Antibody Fv design against pyrroline-5-carboxylate reductase

The target was pyrroline-5-carboxylate reductase from Flavobacteriaceae, possibly a single domain of it: MKVLVIGAGNMGLTYAEGMSKSKLLKKKNIMVLDKSEEKLQALHKIAHFDAFDALEDCVPKADIIFVAVKPYHAEDVFKSIQALVKPQQIIISIMQV

The starting Fv had these heavy (HC) and light (LC) chains, each numbered sequentially: VH: EVQLQQSGAELVRPGALVKLSCKASGFTFSRSIMHWVKQRPEQGLEWIGRIFIIIDSIIYDPKFQGKASITADTSSNTAYLQLSSLTSEDTAVYYCARPLDLVSVFYLGYWGQGTSVTVSS VL: DIQMTQSPASLSVSVGETVTITCRASENIYNVLAWYQQKQGKSPQLLVYAASKLADGVPSRFSGSGSGTQYSLKINSLQSEDFGNYYCQHGDFLSPWTFGGGTKLEIK

The predicted pose of the binder on its target:
Amino acid sequence: MKVLVIGAGNMGLTYAEGMSKSKLLKKKNIMVLDKSEEKLQALHKIAHFDAFDALEDCVPKADIIFVAVKPYHAEDVFKSIQALVKPQQIIISIMQV
Amino acid sequence: EVQLQQSGAELVRPGALVKLSCKASGFTFSRSIMHWVKQRPEQGLEWIGRIFIIIDSIIYDPKFQGKASITADTSSNTAYLQLSSLTSEDTAVYYCARPLDLVSVFYLGYWGQGTSVTVSS
Amino acid sequence: DIQMTQSPASLSVSVGETVTITCRASENIYNVLAWYQQKQGKSPQLLVYAASKLADGVPSRFSGSGSGTQYSLKINSLQSEDFGNYYCQHGDFLSPWTFGGGTKLEIK
């Protein structure tokens, strides 16, 4: 079971950390995506999660996708993943402000 | 049609255990999230907990830790709420509820009809 | 945990009046707020989600507003079928959910 969190803001990281404490999910099963170089550097420093900056490298690998971006980015994210997602994938929006 | 059909009313003794059911239809049960809500008169609605079914991830309100046990059976499309060590404080209507959808996941769009539990002294 | 303080606890009004019910959160909830209507003997029904979006089938006389810690439900031109109980709610994916204490709306 692989989980992708799109957005590494404070709430996105909180959800990734919270889910990593589940019996069914381990840190190696949690991918985090952000296009910000600052946030990617922070992710590499904690060395918990598989970090990505390109949707095509992580979206196809996920079973469950959490969209953890601010509302004004969410439409663009949904458009960008539309061509990458498969019918069996579960997409959950965790809107951040 | 999304439907949540709950089990019938329960009259139980103090100290007993009861298991309430919520049978789902009209959506893919295994991919969903089920919530349980308690309602006593004058205290309004109380959130008990929820299960994200596909990963078996359960969260309880601390007030219900040790009192409530939430499970789901994907073969029967049924969610369960078990209440143990019943007291008069457990006399209430219990609802199951589902999010509006997974992009509006914080809002309960679909509710069962409720199950009345009466704990007699 | 986040507390939701709902007011008033009860309200006695006449058909045709305008009603405002408020909900205050103990911290910023970023518009993650719902309003529910519950008529006597029935299950709750979602009226408003994301602070201001009407659920399908909800009459336009209902409206939600607010931001930060302060939120309101407004009912314009109250109808006889609007009497009952109203609850606000905040939720998070990994934390307990919270309902407001409720508002009983009665006919005067």

All structures and effects described here were computed, and none was confirmed by experiment.

The first mutant combined HC Ser57Leu with LC Leu94Phe, and computed binding went up. HC Ser57 had made no lasting contact, whereas leucine reached target Met19 and Ser22. LC Phe94 kept the old leucine's contact with target Tyr15 and added Gly18 and Met19. More nonpolar surface around the methionine probably helped, though neither mutation could be credited alone. This mutant became the parent.

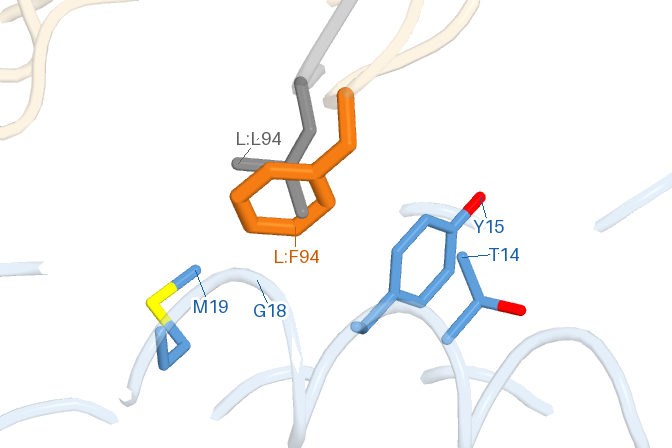
LC Leu94Phe, with the old side chain in gray, the new one in orange, and target Thr14, Tyr15, Gly18 and Met19 in blue. Dashes in these pictures mark polar contacts in a single prediction; the text follows the consensus of the predictions, so the two can differ.

LC Asp92Asn with LC Phe94Ile was predicted to impair binding severely. In the parent, LC Asp92 hydrogen-bonded to target Tyr15, and LC Phe94 lay against the same helix. The mutant could not be placed reliably on the target, so the cost of losing the charge could not be separated from that of losing the ring.

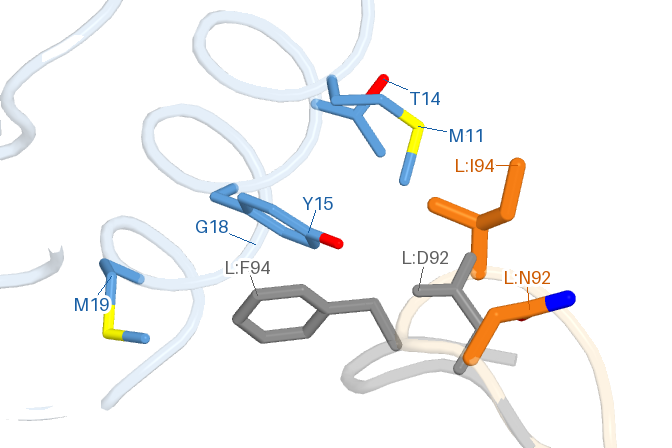
LC Asp92Asn and Phe94Ile, overlaid on the parent's pose near target Met11, Tyr15 and Met19.

With LC Phe93Asp, computed binding went down sharply. The phenylalanine had rested among target Tyr15, Met19 and Phe66. No dependable pose emerged for the mutant, but a small, charged side chain was probably a poor match for these largely nonpolar neighbors.

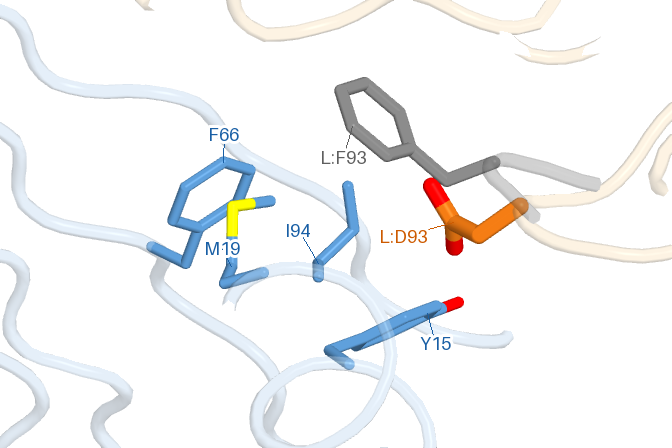
LC Phe93Asp, overlaid on the parent's pose near target Tyr15, Met19, Phe66 and Ile94.

The mutant carrying HC Arg31Ile and HC Leu57Gln was expected to be a much weaker binder. HC Arg31 had hydrogen-bonded to the backbone of target Gln88 and Gln89 and leaned on Ile90, while HC Leu57 touched target Met19 and Ser22. An isoleucine side chain cannot form hydrogen bonds, and glutamine is more polar than leucine. Either change could have mattered, and the mutant's placement was uncertain.

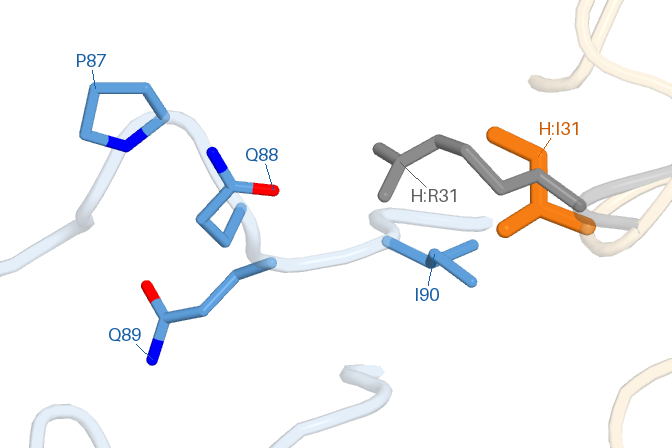
HC Arg31Ile, overlaid on the parent's pose near target Pro87, Gln88, Gln89 and Ile90.

HC Phe52Tyr was predicted to impair binding greatly. The parent's ring sat against target Ile64, Phe66 and Ile92. The added hydroxyl may have lacked room or a polar partner there, although the modelled complex was too uncertain to show this.

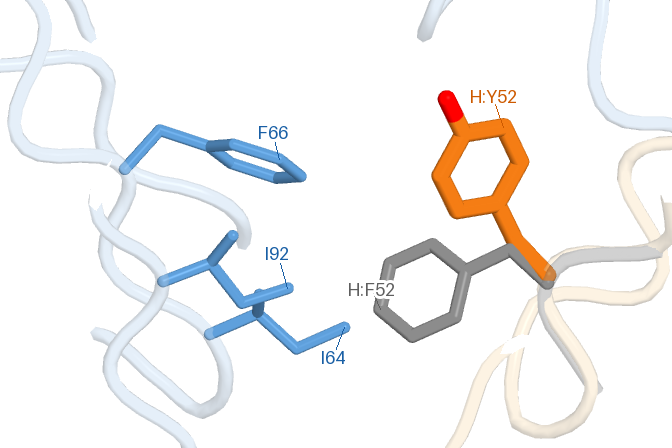
HC Phe52Tyr, overlaid on the parent's pose near target Ile64, Phe66 and Ile92.

HC Phe52Leu left computed binding about the same. Leucine kept the contact with target Phe66 but lost Ile64 and Ile92, while nearby HC Ile54 picked up target Ile64. The site apparently tolerated a smaller hydrophobic residue, perhaps because its neighbor compensated. The parent retained HC Phe52.

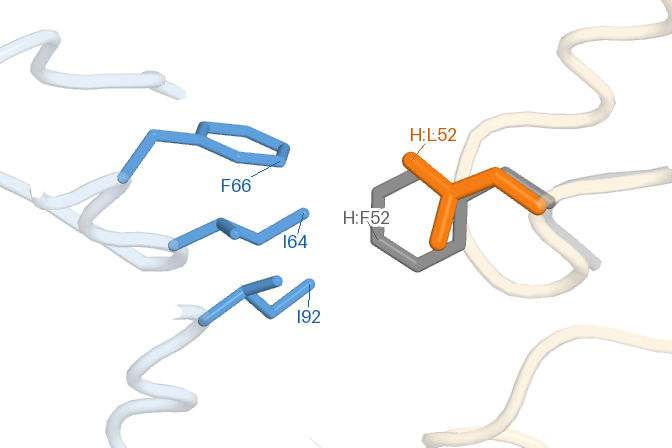
HC Phe52Leu beside target Ile64, Phe66 and Ile92.

Computed binding went far down with HC Val105Leu. The valine had touched target Ile92, and the leucine's contacts could not be assigned with confidence. Both residues are hydrophobic, so the longer, differently branched side chain may have fitted poorly beside this target strand.

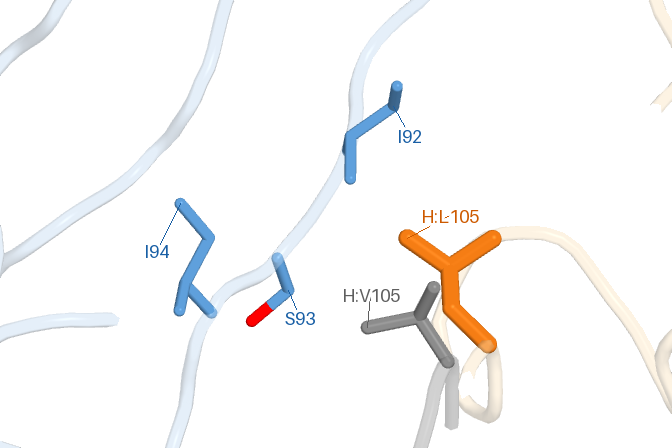
HC Val105Leu beside target Ile92, Ser93 and Ile94.

HC Leu102Val was expected to give a far weaker binder. The leucine had lain against target Ile92 while its backbone hydrogen-bonded to that of target Ser93. The mutant had no reliable pose, but the shorter valine plausibly failed to support this combination of packing and backbone pairing.

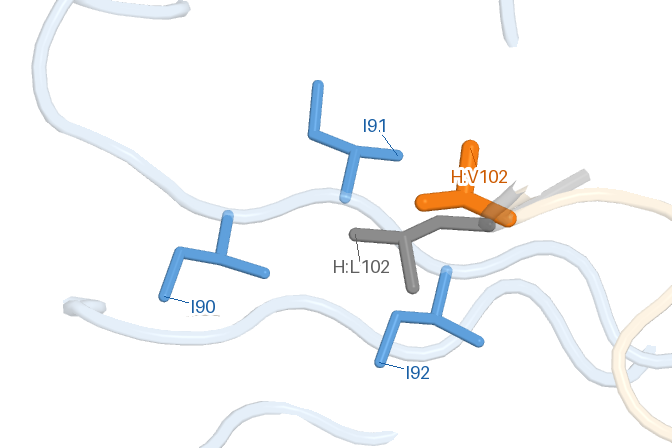
HC Leu102Val beside target Ile90, Ile91 and Ile92.

When HC Leu102Val was paired with LC Tyr30Met, computed binding again went down steeply. LC Tyr30 had only grazed target Val97, and the new contacts were unresolved. Replacing HC Leu102 had already caused a large drop alone, so this mutant said little about the methionine except that it provided no rescue.

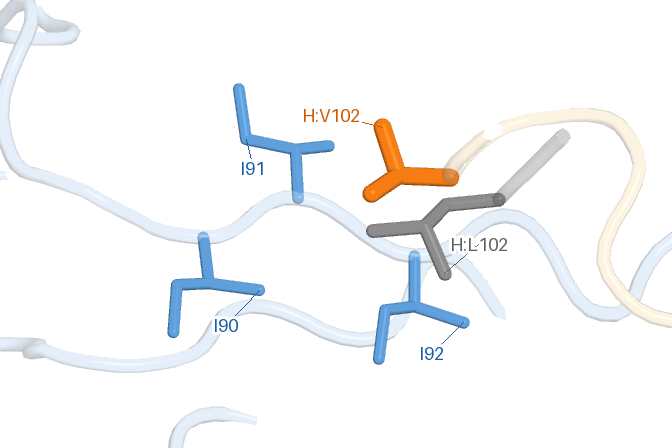
HC Leu102Val in the double mutant, with target Ile90, Ile91 and Ile92.

Together, HC Val105Trp and LC Phe93Ile were predicted to impair binding heavily. The former put a bulky ring where valine had met target Ile92, and the latter removed the ring that touched target Tyr15, Met19 and Phe66. Crowding and lost packing were both plausible, but no trustworthy structure distinguished them.

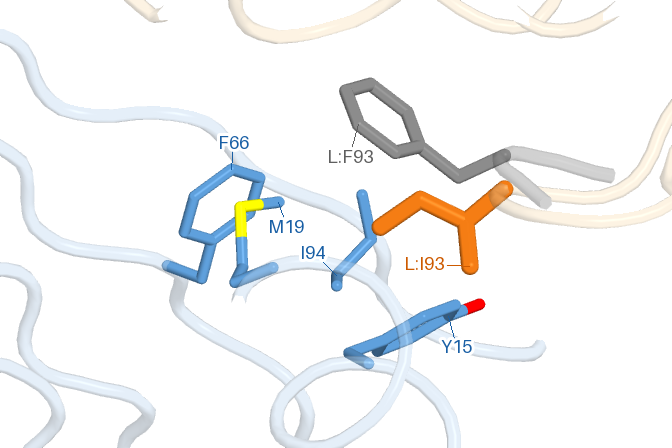
LC Phe93Ile, overlaid on the parent's pose near target Tyr15, Met19, Phe66 and Ile94.

HC Ile55Leu was predicted to improve binding. The isoleucine had contacted target Leu25 and made a backbone hydrogen bond to target Ser22. Leucine kept both and also reached target Val3 and Ile64. Since the two residues are the same size, moving the branch point probably gave a better fit to this hydrophobic patch. The mutation was carried into the parent.

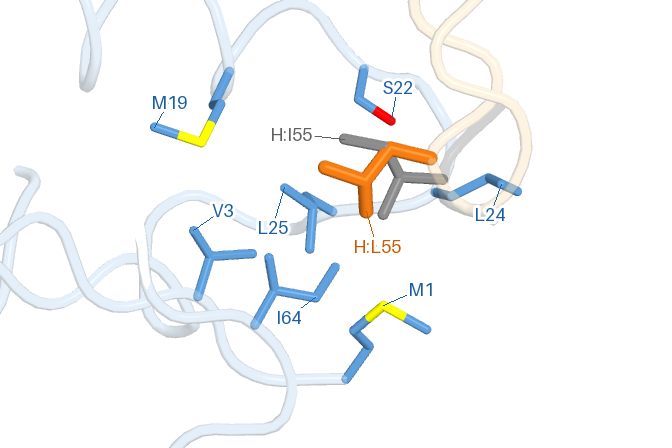
HC Ile55Leu among target Val3, Ser22, Leu25 and Ile64.

Adding HC Val105Asn and HC Gly109Ala gave what was expected to be a stronger binder. In the current parent, HC Val105 only brushed target Ile92, Ser93 and Ile94, whereas asparagine hydrogen-bonded to the Ser93 backbone. HC Val103 exchanged its packing against target Ser93 for a backbone hydrogen bond and reached target Phe78, and HC Leu55 gained target Phe66. HC residue 109 had no consistent contact before or after. Better hydrogen bonding along the strand was a likely explanation, but an indirect contribution from alanine remained possible. Both mutations joined the parent.

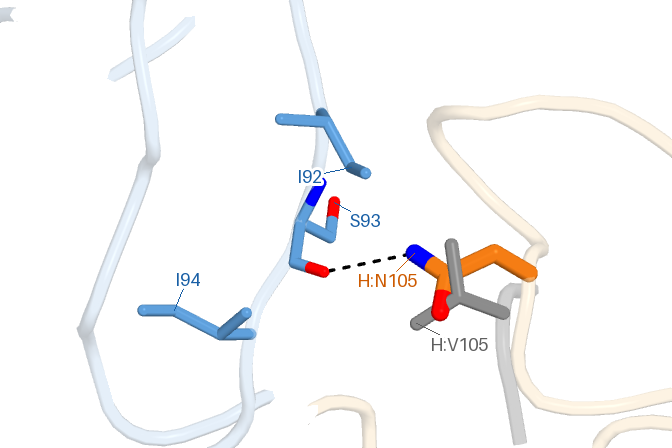
HC Val105Asn beside target Ile92, Ser93 and Ile94.

HC Phe52Pro with LC Ile29Lys sent computed binding far down. HC Phe52 had pressed against target Phe66 and Ile92, and LC Ile29 had lightly touched target Met95. Neither replacement held a contact. HC Leu55 and HC Val103 gained some packing but lost their backbone hydrogen bonds to target Ser22 and Ser93, respectively. Proline may have distorted its loop as well as removing the aromatic ring, though the lysine's share was unknown.

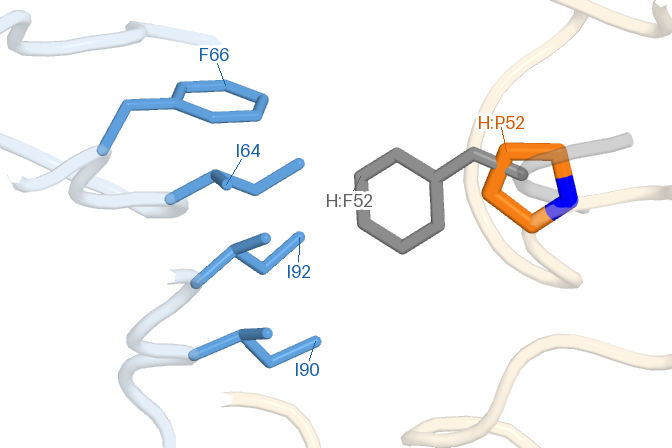
HC Phe52Pro beside target Ile64, Phe66, Ile90 and Ile92.

LC Asp92Gly with LC Phe93Gly was expected to make a much weaker binder. In this parent, LC Asp92 lay against target Met95 and hydrogen-bonded to its backbone, while LC Phe93 covered target Phe66, Ile92 and Ile94. LC Gly92 scarcely reached the methionine, and LC Gly93 made only a backbone hydrogen bond to target Tyr15. HC Arg50 and HC Phe52 also gained contacts with that tyrosine, but these apparently could not offset the lost packing and a presumably more flexible loop.

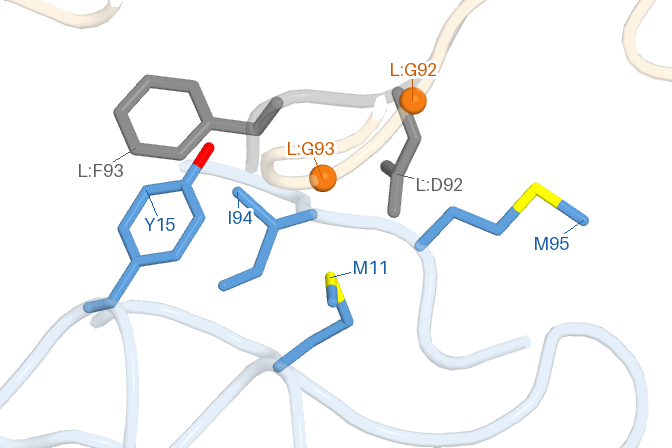
LC Asp92Gly and Phe93Gly near target Met11, Tyr15, Ile94 and Met95, with the parent overlaid on the mutant's pose.

LC Phe94Ile alone was predicted to impair binding. Phenylalanine had contacted target Tyr15, Met19 and Ile94, whereas isoleucine kept only Tyr15 and added Met11. Elsewhere, contacts with target Gln96 appeared, but LC Tyr30 and LC Val32 lost target Met95. The broad ring seemed to span this site better, and it stayed in the parent.

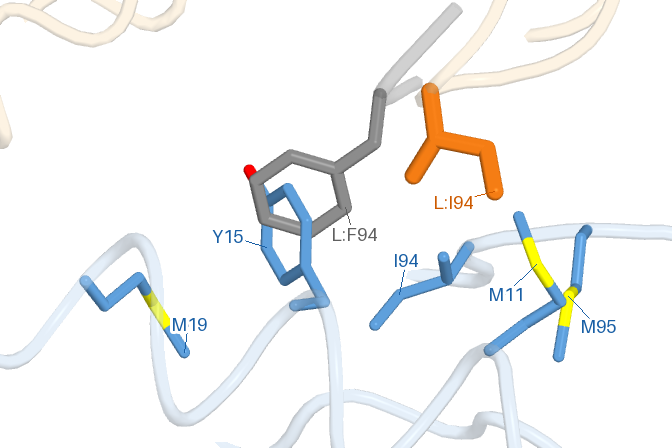
LC Phe94Ile among target Met11, Tyr15, Met19, Ile94 and Met95.

The best design carried HC Ile55Leu, Ser57Leu, Val105Asn and Gly109Ala, plus LC Leu94Phe. Its interface was modelled with confidence, and it was expected to be a far stronger binder than the starting Fv.

Its sequence was: VH: EVQLQQSGAELVRPGALVKLSCKASGFTFSRSIMHWVKQRPEQGLEWIGRIFIILDLIIYDPKFQGKASITADTSSNTAYLQLSSLTSEDTAVYYCARPLDLVSNFYLAYWGQGTSVTVSS VL: DIQMTQSPASLSVSVGETVTITCRASENIYNVLAWYQQKQGKSPQLLVYAASKLADGVPSRFSGSGSGTQYSLKINSLQSEDFGNYYCQHGDFFSPWTFGGGTKLEIK

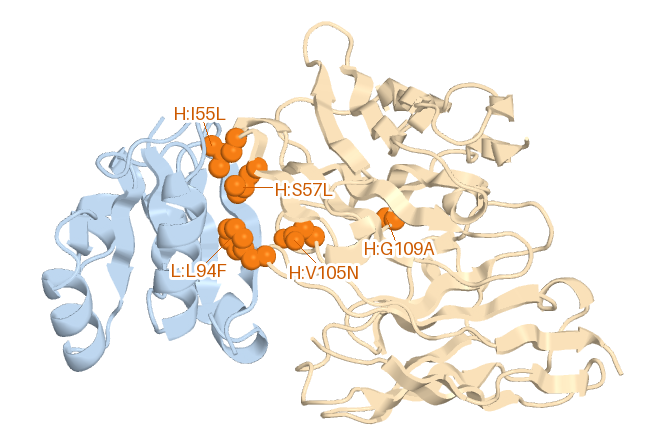
The final complex, with the target in pale blue, the binder in pale orange and the mutated side chains as orange spheres.

Overall, the predictions favored hydrophobic coverage of target Ile64, Phe66, Ile92 and Ile94 and of the helix bearing Tyr15 and Met19. That meant phenylalanine at LC 93 and 94, phenylalanine or leucine at HC 52, and leucine at HC 55. They also favored hydrogen bonds to the target backbone, particularly at Ser93, which was engaged by HC Leu102, Val103 and Asn105. HC Arg31 and LC Asp92 added bonds at target Gln88 and Met95. Those two binder residues, like HC Leu57, Asn105 and Ala109, were tested only in pairs of mutations, so their individual value remained uncertain. The predictions argued against tyrosine at HC 52, valine at HC 102, leucine at HC 105, aspartate at LC 93 and isoleucine at LC 94. On the evidence of double mutants, they also discouraged proline at HC 52, tryptophan at HC 105 and glycines at LC 92 and 93.